# A helical minibinder for prefoldin subunit beta

The target was prefoldin subunit beta from Candidatus Pacearchaeota.

Target sequence: MDQEKIQELQVLERNLQNFSMQRQAFQMELNEAENALNEIKNSSSDIYKMTGTIMIKADKEKTVKELEEKKKLLEMRISSIEKQESLVSSNAEKIRKEIEKDKK

Starting binder sequence: SDSDEEAAKLALYSAFNDLLSKVEEIRKKGAMSEEDEELFDEIEEAVDEVVDSEDTPIDSSLLNKLMKLVKALDDRLSKISAEEDS

This is the structural model for those sequences.
Amino acid sequence: MDQEKIQELQVLERNLQNFSMQRQAFQMELNEAENALNEIKNSSSDIYKMTGTIMIKADKEKTVKELEEKKKLLEMRISSIEKQESLVSSNAEKIRKEIEKDKK
Amino acid sequence: SDSDEEAAKLALYSAFNDLLSKVEEIRKKGAMSEEDEELFDEIEEAVDEVVDSEDTPIDSSLLNKLMKLVKALDDRLSKISAEEDS
């Protein structure tokens, strides 16, 4: 009984660590997208994209749209992961309390 | 009740995260139809409401309907991805 709850708790804690790592990676991607958007919007210079080993002039309006879509998707992923972390953390706390009650 | 709602929300967020990955993939291929974009917008707005509703319980039938929409779009985009690979 307690052995199964302890194993379940370990799985939940591993999931929380994995969620935190994913959130941090998505946050880095979001920061990169925001920086790119700011540079494009604040500059009159042409922009280029790498295709293999060749740089090709890119359409600014299309690139801004693509980055804004990527930014929105990243924000949704981060928000979803934060909620998943909260729910899993709450479940893990409930299990810790059950383990303490069973020791009596 | 509260435990069932929490489990349904967790499942919804997980499925929505999978859908976001698929949407990004299909958009990069230029294969998102206008119909699929409209459904995705409706799903995104509904999930946003669930995320923002911290103080009020969410009707379980709404969560079930939203989960079905998420899965339906995910399945449709998965078929598009398979066609592009064949």
């Amino acid at each position: 009984m307690d052995q199964e709850k302890i194993q379940e708790l370990q799985v939940l804690e591993r999931n929380l660590q994995n969620f935190s790592m994913q959130r941090q990676a998505f946050q880095m991607e979001l920061n990169e997208a925001e920086n790119a958007l700011n540079e494009i919007k604040n500059s009159s210079s042409d922009i280029y994209k790498m295709t293999g080993t060749i740089m090709i002039k890119a359409d600014k309006e299309k690139t801004v749209k693509e980055l804004e879509e990527k930014k929105k998707l990243l924000e949704m992923r981060i928000s979803s992961i934060e909620k998943q972390e909260s729910l899993v953390s709450s479940n893990a706390e409930k299990i810790r309390k059950e383990i303490e009650k069973d020791k009596k | 009740s509260d435990s069932d709602e929490e489990a349904a929300k967790l499942a919804l967020y997980s499925a929505f995260n999978d859908l976001l990955s698929k949407v990004e993939e299909i958009r990069k291929k230029g294969a998102m139809s206008e119909e699929d974009e409209e459904l995705f917008d409706e799903i995104e707005e509904a999930v946003d409401e669930v995320v923002d509703s911290e103080d009020t319980p969410i009707d379980s039938s709404l969560l079930n309907k939203l989960m079905k929409l998420v899965k339906a779009l995910d399945d449709r985009l998965s078929k598009i991805s398979a066609e592009e690979d064949s």

All structures were computed rather than measured, as was every verdict on whether a swap strengthened, weakened or maintained binding.

## 1. Glu24Gln

Glu24, in the binder's first helix, lay against target Leu73 and formed a salt bridge with Arg77. With glutamine there, the modelled interaction became much weaker, and no reliable pose emerged. Glutamine keeps the shape but drops the charge, so the attraction to Arg77 probably mattered.

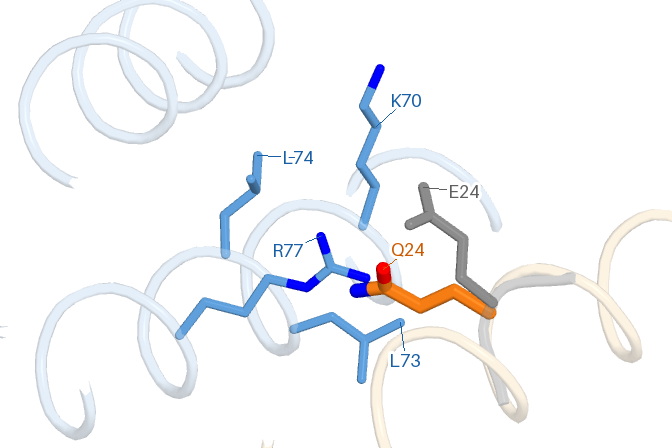
Glu24Gln near target Leu73 and Arg77, with the old side chain gray, the new one orange and target residues blue. These views use one predicted model apiece and draw its polar contacts as dashes; a bond that most other predictions lack is treated as absent in the text.

## 2. Arg27Glu

Further along that helix, Arg27 only grazed target Glu69 and Leu73. Reversing its charge greatly weakened the modelled interaction and left the binder's position uncertain. So light a contact hardly explains this, although the new carboxylate may have repelled Glu69.

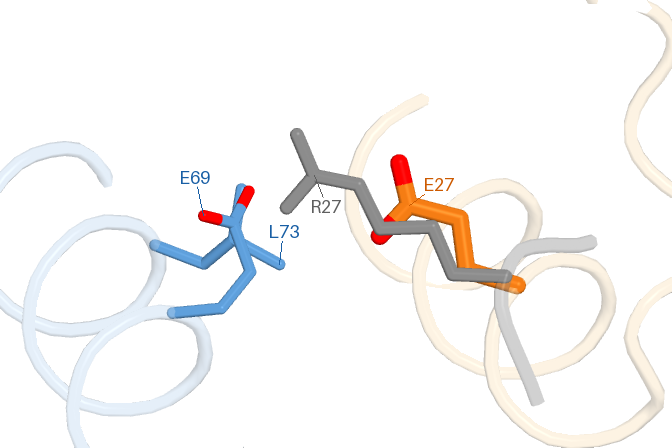
Arg27Glu beside target Glu69 and Leu73.

## 3. Leu10Glu

Leu10, early in the first helix, nestled against target Gln84, Leu87 and Val88. The swap to glutamate made the modelled interaction far weaker, with no dependable complex. Burying a charge on this largely hydrophobic patch was probably costly.

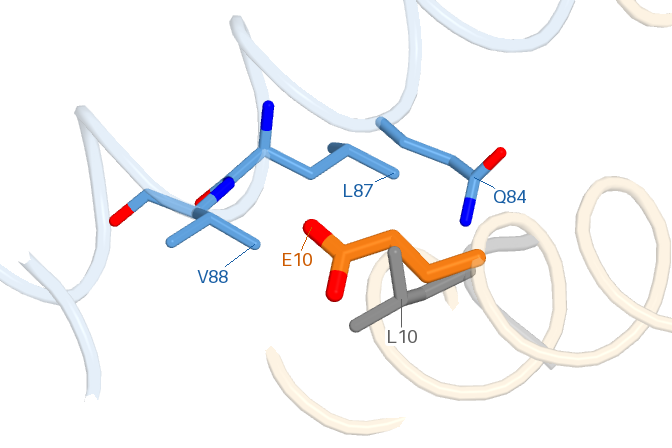
Leu10Glu with target Gln84, Leu87 and Val88.

## 4. Glu24Ile

Isoleucine replaced the binder glutamate that touched target Leu73 and paired with Arg77. The modelled interaction weakened sharply, and the binder could not be placed with confidence. A hydrocarbon side chain might suit Leu73, but it offers arginine no polar partner.

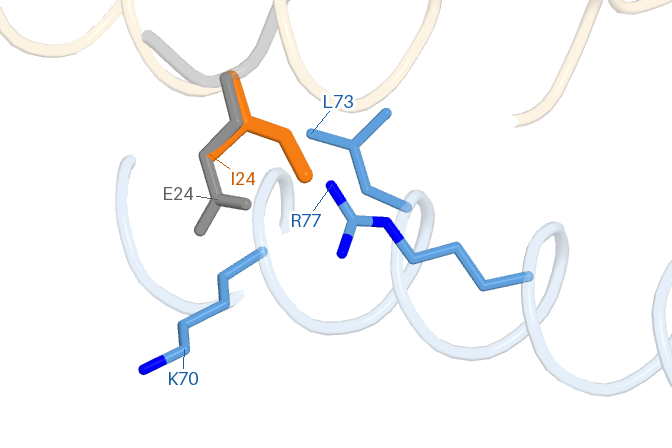
Glu24Ile near target Lys70, Leu73 and Arg77.

## 5. Leu20Ala/Arg27Gln/Glu54Gln

In the binder's first helix, Leu20 rested on target Met76 and Arg77, while Arg27 brushed Glu69 and Leu73. Binder Glu54, in a loop, formed a salt bridge with target Lys83. Together the swaps gave a much weaker modelled interaction and no credible pose. Lost packing or lost charges could have been responsible.

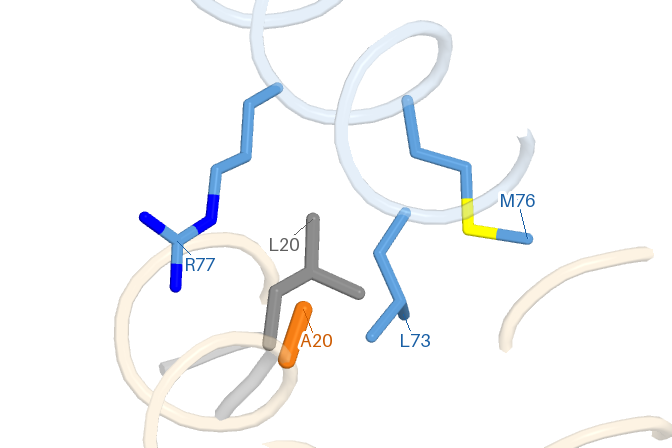
Leu20Ala facing target Leu73, Met76 and Arg77.

## 6. Val50Ala

Val50, in the binder's second helix, had no persistent contact with the target. With alanine the modelled interaction grew stronger, and this design replaced the starting binder as the incumbent, the best so far.

Ala50 made no lasting contact either. Binder Lys9 took over from Glu6 in touching target Leu87, while binder Tyr13 lost a backbone hydrogen bond to target Ser80 and binder Phe16 left target Met76. These shifts do not explain the gain; alanine's preference for helices may have helped indirectly.

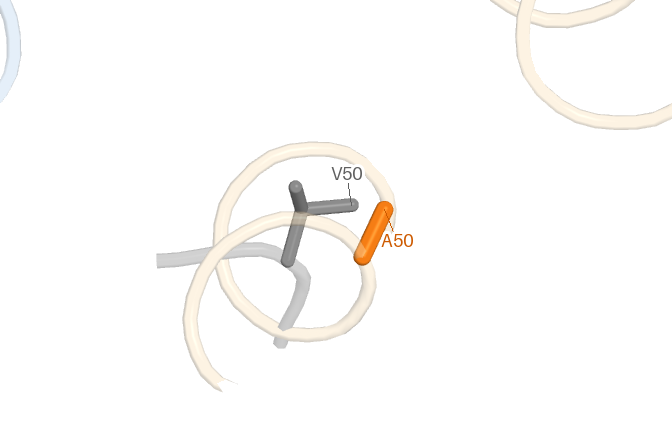
Val50Ala, with no target residue near enough to be drawn.

## 7. Leu20Phe

Binder Leu20 sat against target Met76 and Arg77. Phenylalanine left the modelled interaction far weaker and the docking unresolved. Hydrophobicity alone was apparently insufficient, and the rigid ring may have fitted poorly.

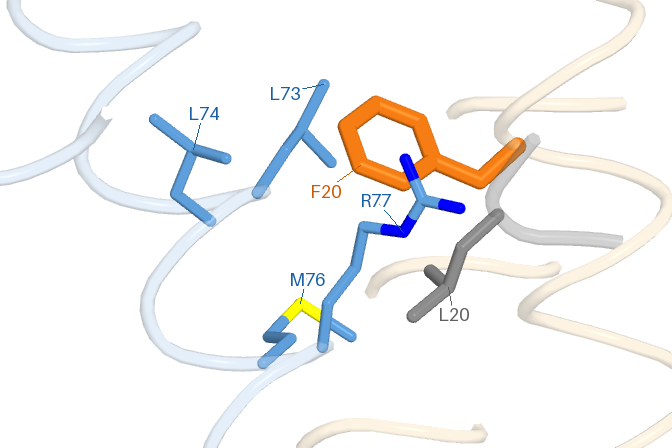
Leu20Phe among target Leu73, Leu74, Met76 and Arg77.

## 8. Tyr13Gln

Tyr13, in the binder's first helix, lay across target Lys83, Gln84 and Leu87. The modelled interaction was much weaker with glutamine, and no trustworthy arrangement was found. The amide probably offered too little nonpolar surface to the target's leucine and the hydrocarbon stems of its neighbours.

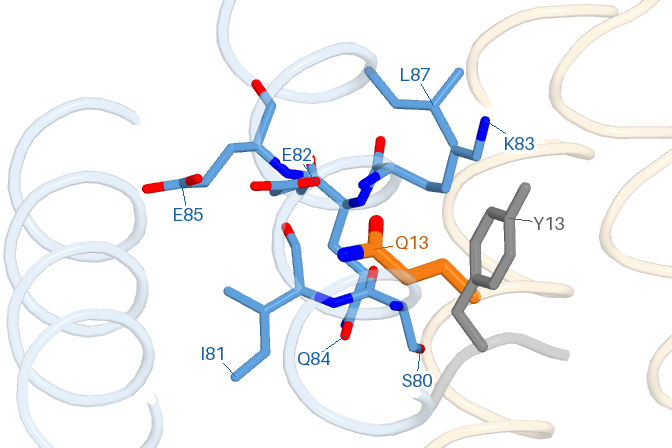
Tyr13Gln near target Ser80, Lys83, Gln84 and Leu87.

## 9. Leu10Ile/Leu20Ile/Phe40Thr

Binder Leu10 contacted target Gln84, Leu87 and Val88, and binder Leu20 met Met76 and Arg77. From the second helix, Phe40 covered target Leu73 and Met76. The combination greatly weakened the modelled interaction, leaving no settled pose. The new residues all branch next to the backbone, which can strain helices and alter packing, but none could be blamed individually.

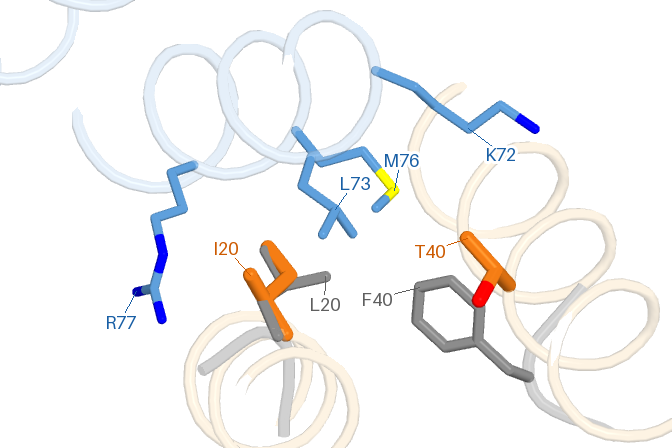
Leu20Ile/Phe40Thr near target Leu73, Met76 and Arg77.

## 10. Tyr13Met

Methionine replaced the binder tyrosine spanning target Lys83, Gln84 and Leu87. The modelled interaction got weaker. Met13 touched target Ser80 and Gln84 but not Lys83 or Leu87, suggesting that its slender, flexible chain filled the site less well.

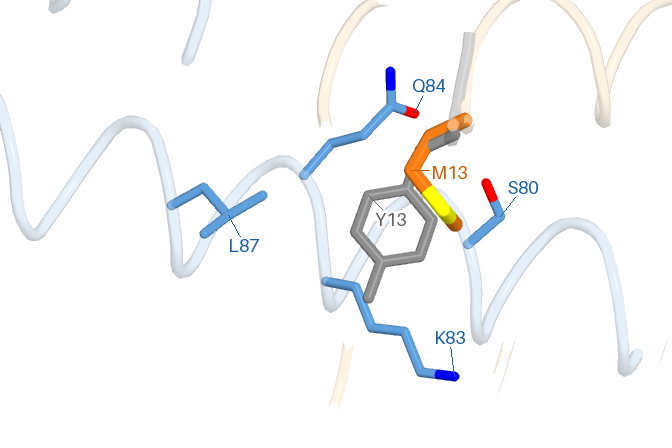
Tyr13Met with target Ser80, Lys83, Gln84 and Leu87.

## 11. Phe40Ile

The ring of binder Phe40 leaned on target Leu73 and Met76. Isoleucine gave a weaker modelled interaction. Ile40 kept only Met76, probably lacking the ring's reach. Elsewhere, binder Leu20 picked up target Leu73, and binder Arg27 hydrogen-bonded to the backbone of target Glu69. Binder Tyr13 traded target Leu87 for Ser80, and binder Val51 left target Lys83.

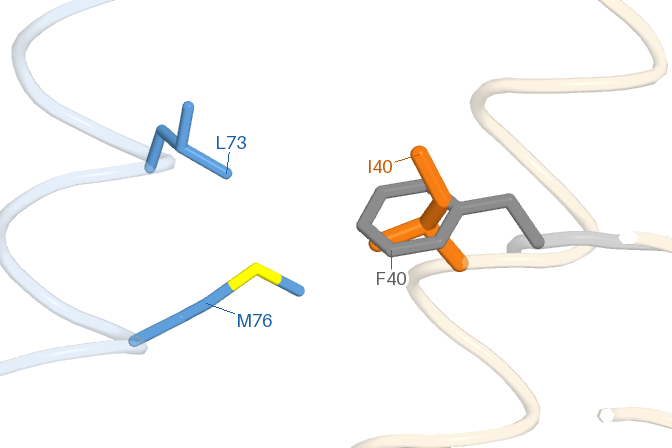
Phe40Ile beside target Leu73 and Met76.

## 12. Leu10Ala

Alanine replaced the binder leucine seated on target Gln84, Leu87 and Val88. A far weaker modelled interaction followed, without a convincing pose. A methyl group was presumably too small to cover the patch.

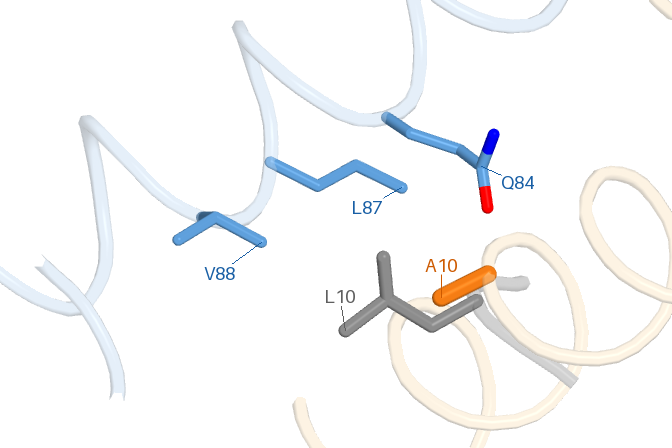
Leu10Ala opposite target Gln84, Leu87 and Val88.

## 13. Glu24Gln

This swap was repeated on the Ala50 incumbent, where Glu24 still touched target Leu73 and paired with Arg77. The modelled interaction weakened, though this time a pose was obtained. Gln24 kept Leu73 and hydrogen-bonded to Arg77, while binder Ser21 lost its own bond to that arginine. A neutral hydrogen bond seemed a poor substitute for the salt bridge.

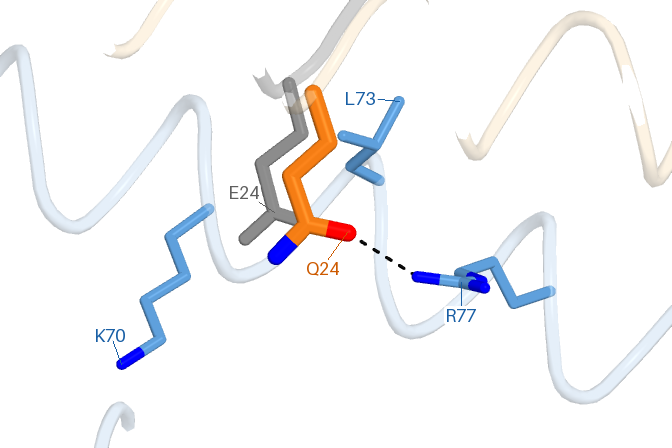
Glu24Gln with target Lys70, Leu73 and Arg77.

## 14. Glu6Asp/Lys9Arg/Phe40Ile

Early in the binder's first helix, Glu6 formed a salt bridge with target Lys94, and Lys9 touched Leu87. Binder Phe40 covered target Leu73 and Met76. The modelled interaction became much weaker, and the pose was indeterminate. Phe40Ile had been milder alone, so the shorter acid, the bulkier base or both probably added to the loss.

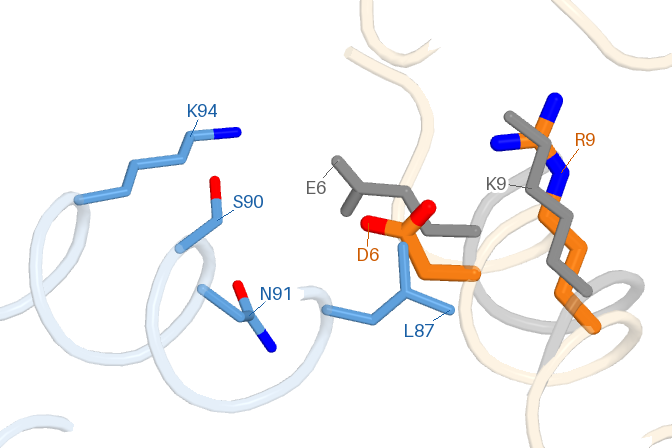
Glu6Asp/Lys9Arg near target Leu87, Asn91 and Lys94.

## 15. Leu20Arg

Arginine took the place of the binder leucine lying on target Met76 and Arg77. This weakened the modelled interaction severely, and no reliable complex formed. A positive charge beside Arg77 was probably unwelcome and, like phenylalanine, arginine may have been too large.

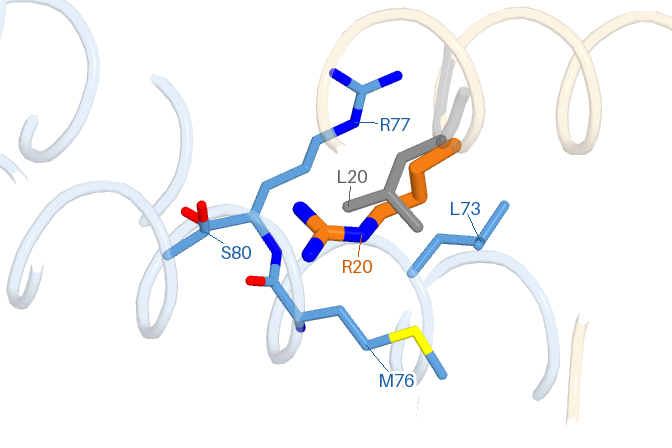
Leu20Arg near target Leu73, Met76, Arg77 and Ser80.

## 16. Glu24Tyr

Tyrosine was tried in place of binder Glu24, the partner of target Leu73 and Arg77. The modelled interaction came out weaker. Tyr24 lay against target Lys70 and Leu73, but the salt bridge was gone. Binder Asn17 and Ser21 lost hydrogen bonds to target Ser80 and Arg77 respectively, although binder Tyr13 regained its backbone bond to Ser80. Again, the negative charge appeared hard to replace.

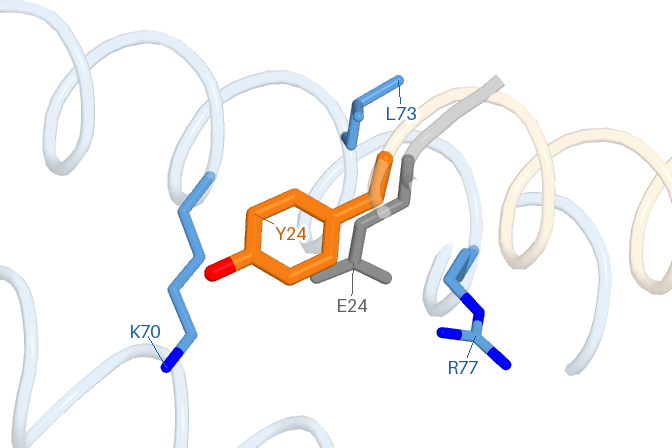
Glu24Tyr beside target Lys70, Leu73 and Arg77.

## 17. Tyr13Ile

Binder Tyr13, lying over target Lys83, Gln84 and Leu87, became isoleucine. The modelled interaction was essentially unchanged, and the incumbent stayed. Like methionine, Ile13 touched only target Ser80 and Gln84, but binder Asp48 now formed a salt bridge with target Lys83, perhaps offsetting the lost packing.

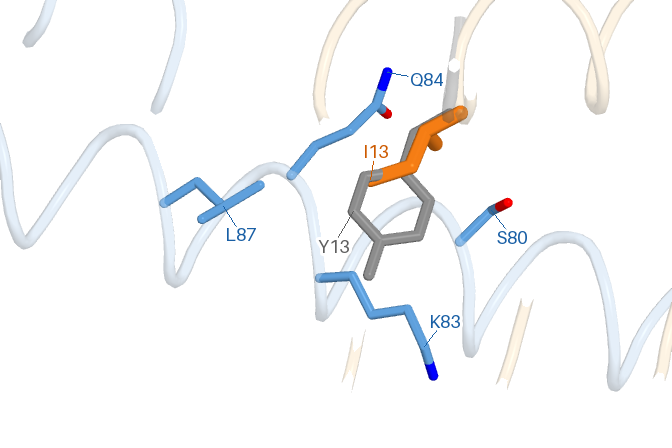
Tyr13Ile with target Ser80, Lys83, Gln84 and Leu87.

## 18. Tyr13Leu

Leucine next replaced the binder tyrosine that contacted target Lys83, Gln84 and Leu87. The modelled interaction became much stronger, making this design the incumbent.

Leu13 fitted against target Ser80, Lys83 and Gln84, and the bridge from binder Asp48 to Lys83 appeared again. Unlike methionine and isoleucine, leucine kept the packing on Lys83. Its shape probably let it cover the lysine's stem while leaving the charged tip available, and it also suits a helix better than isoleucine does.

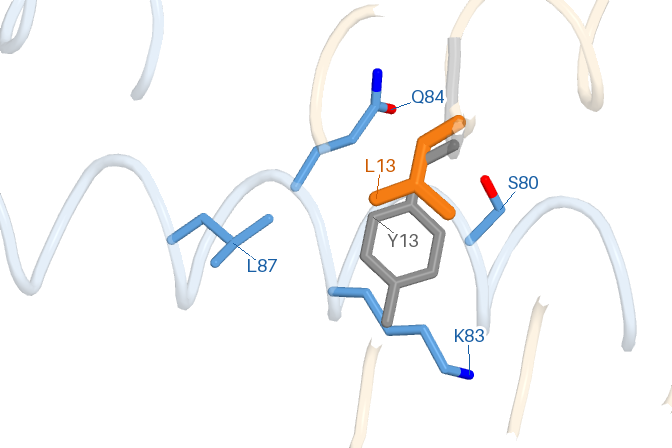
Tyr13Leu with target Ser80, Lys83, Gln84 and Leu87.

## 19. Leu10Met/Asn17Asp/Val51Ser

In the binder's first helix, Leu10 touched target Gln84, Leu87 and Val88, and Asn17 hydrogen-bonded to Ser80 and Gln84. In its second, Val51 rested on target Lys83. The swaps together strengthened the modelled interaction, and the design became the incumbent.

Met10 kept leucine's contacts and also reached target Phe19, Asp17 preserved asparagine's hydrogen bonds, and Ser51 hydrogen-bonded to Lys83. Binder Glu6 returned to target Leu87, and binder Asp48 added a backbone hydrogen bond with Lys83. Longer reach and better polar pairing may both have helped, but no swap was tested alone.

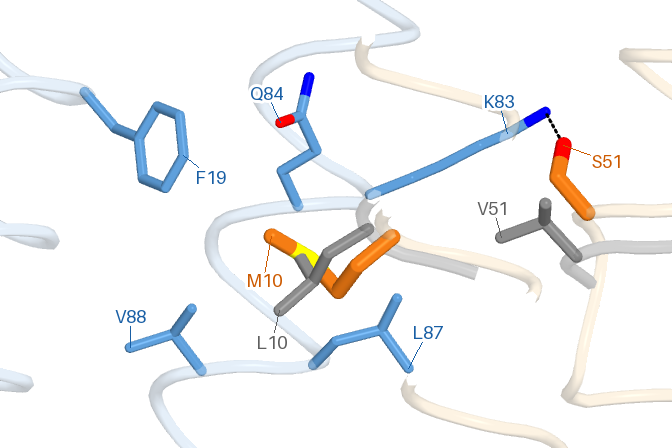
Leu10Met/Val51Ser near target Phe19, Lys83, Gln84, Leu87 and Val88.

## What the target wants from a binder

The best design carried Leu10Met/Tyr13Leu/Asn17Asp/Val50Ala/Val51Ser. Its modelled interaction was much stronger than the starting binder's, and its interface was predicted with confidence.

Final binder sequence: SDSDEEAAKMALLSAFDDLLSKVEEIRKKGAMSEEDEELFDEIEEAVDEASDSEDTPIDSSLLNKLMKLVKALDDRLSKISAEEDS

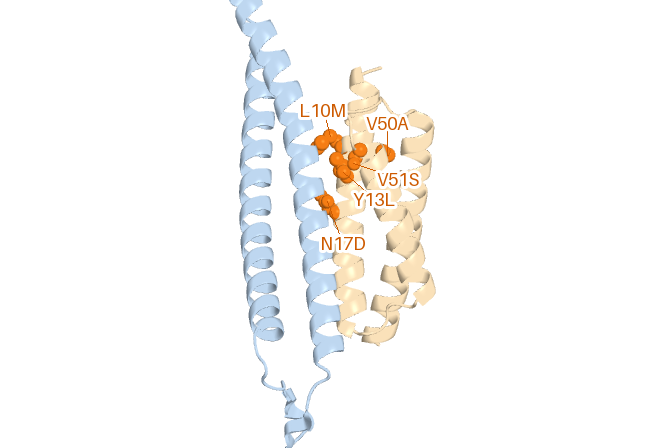
The final complex, with the target pale blue, the binder pale orange and side chains that differ from the start as orange spheres.

The predictions favor closely fitted hydrophobic side chains along the binder's first helix: methionine or leucine at 10 for target Leu87 and Val88, leucine at 13 for Ser80, Lys83 and Gln84, and leucine at 20 for Leu73, Met76 and Arg77. In the second helix they favor phenylalanine at 40, over target Leu73 and Met76, and alanine at 50, away from the interface.

They also favor acidic partners for the target's positive charges, most clearly binder Glu24 for Arg77. The best model additionally paired binder Asp48 and Ser51 with target Lys83, Glu6 with Lys94, Ser21 with Arg77, and Asp17 with Ser80 and Gln84, though none of these was tested singly.

The predictions argue against a charged or tiny residue at binder position 10, glutamine or methionine at 13, a bulkier or positive residue at 20, a neutral one at 24, an acid at 27 and a smaller side chain at 40.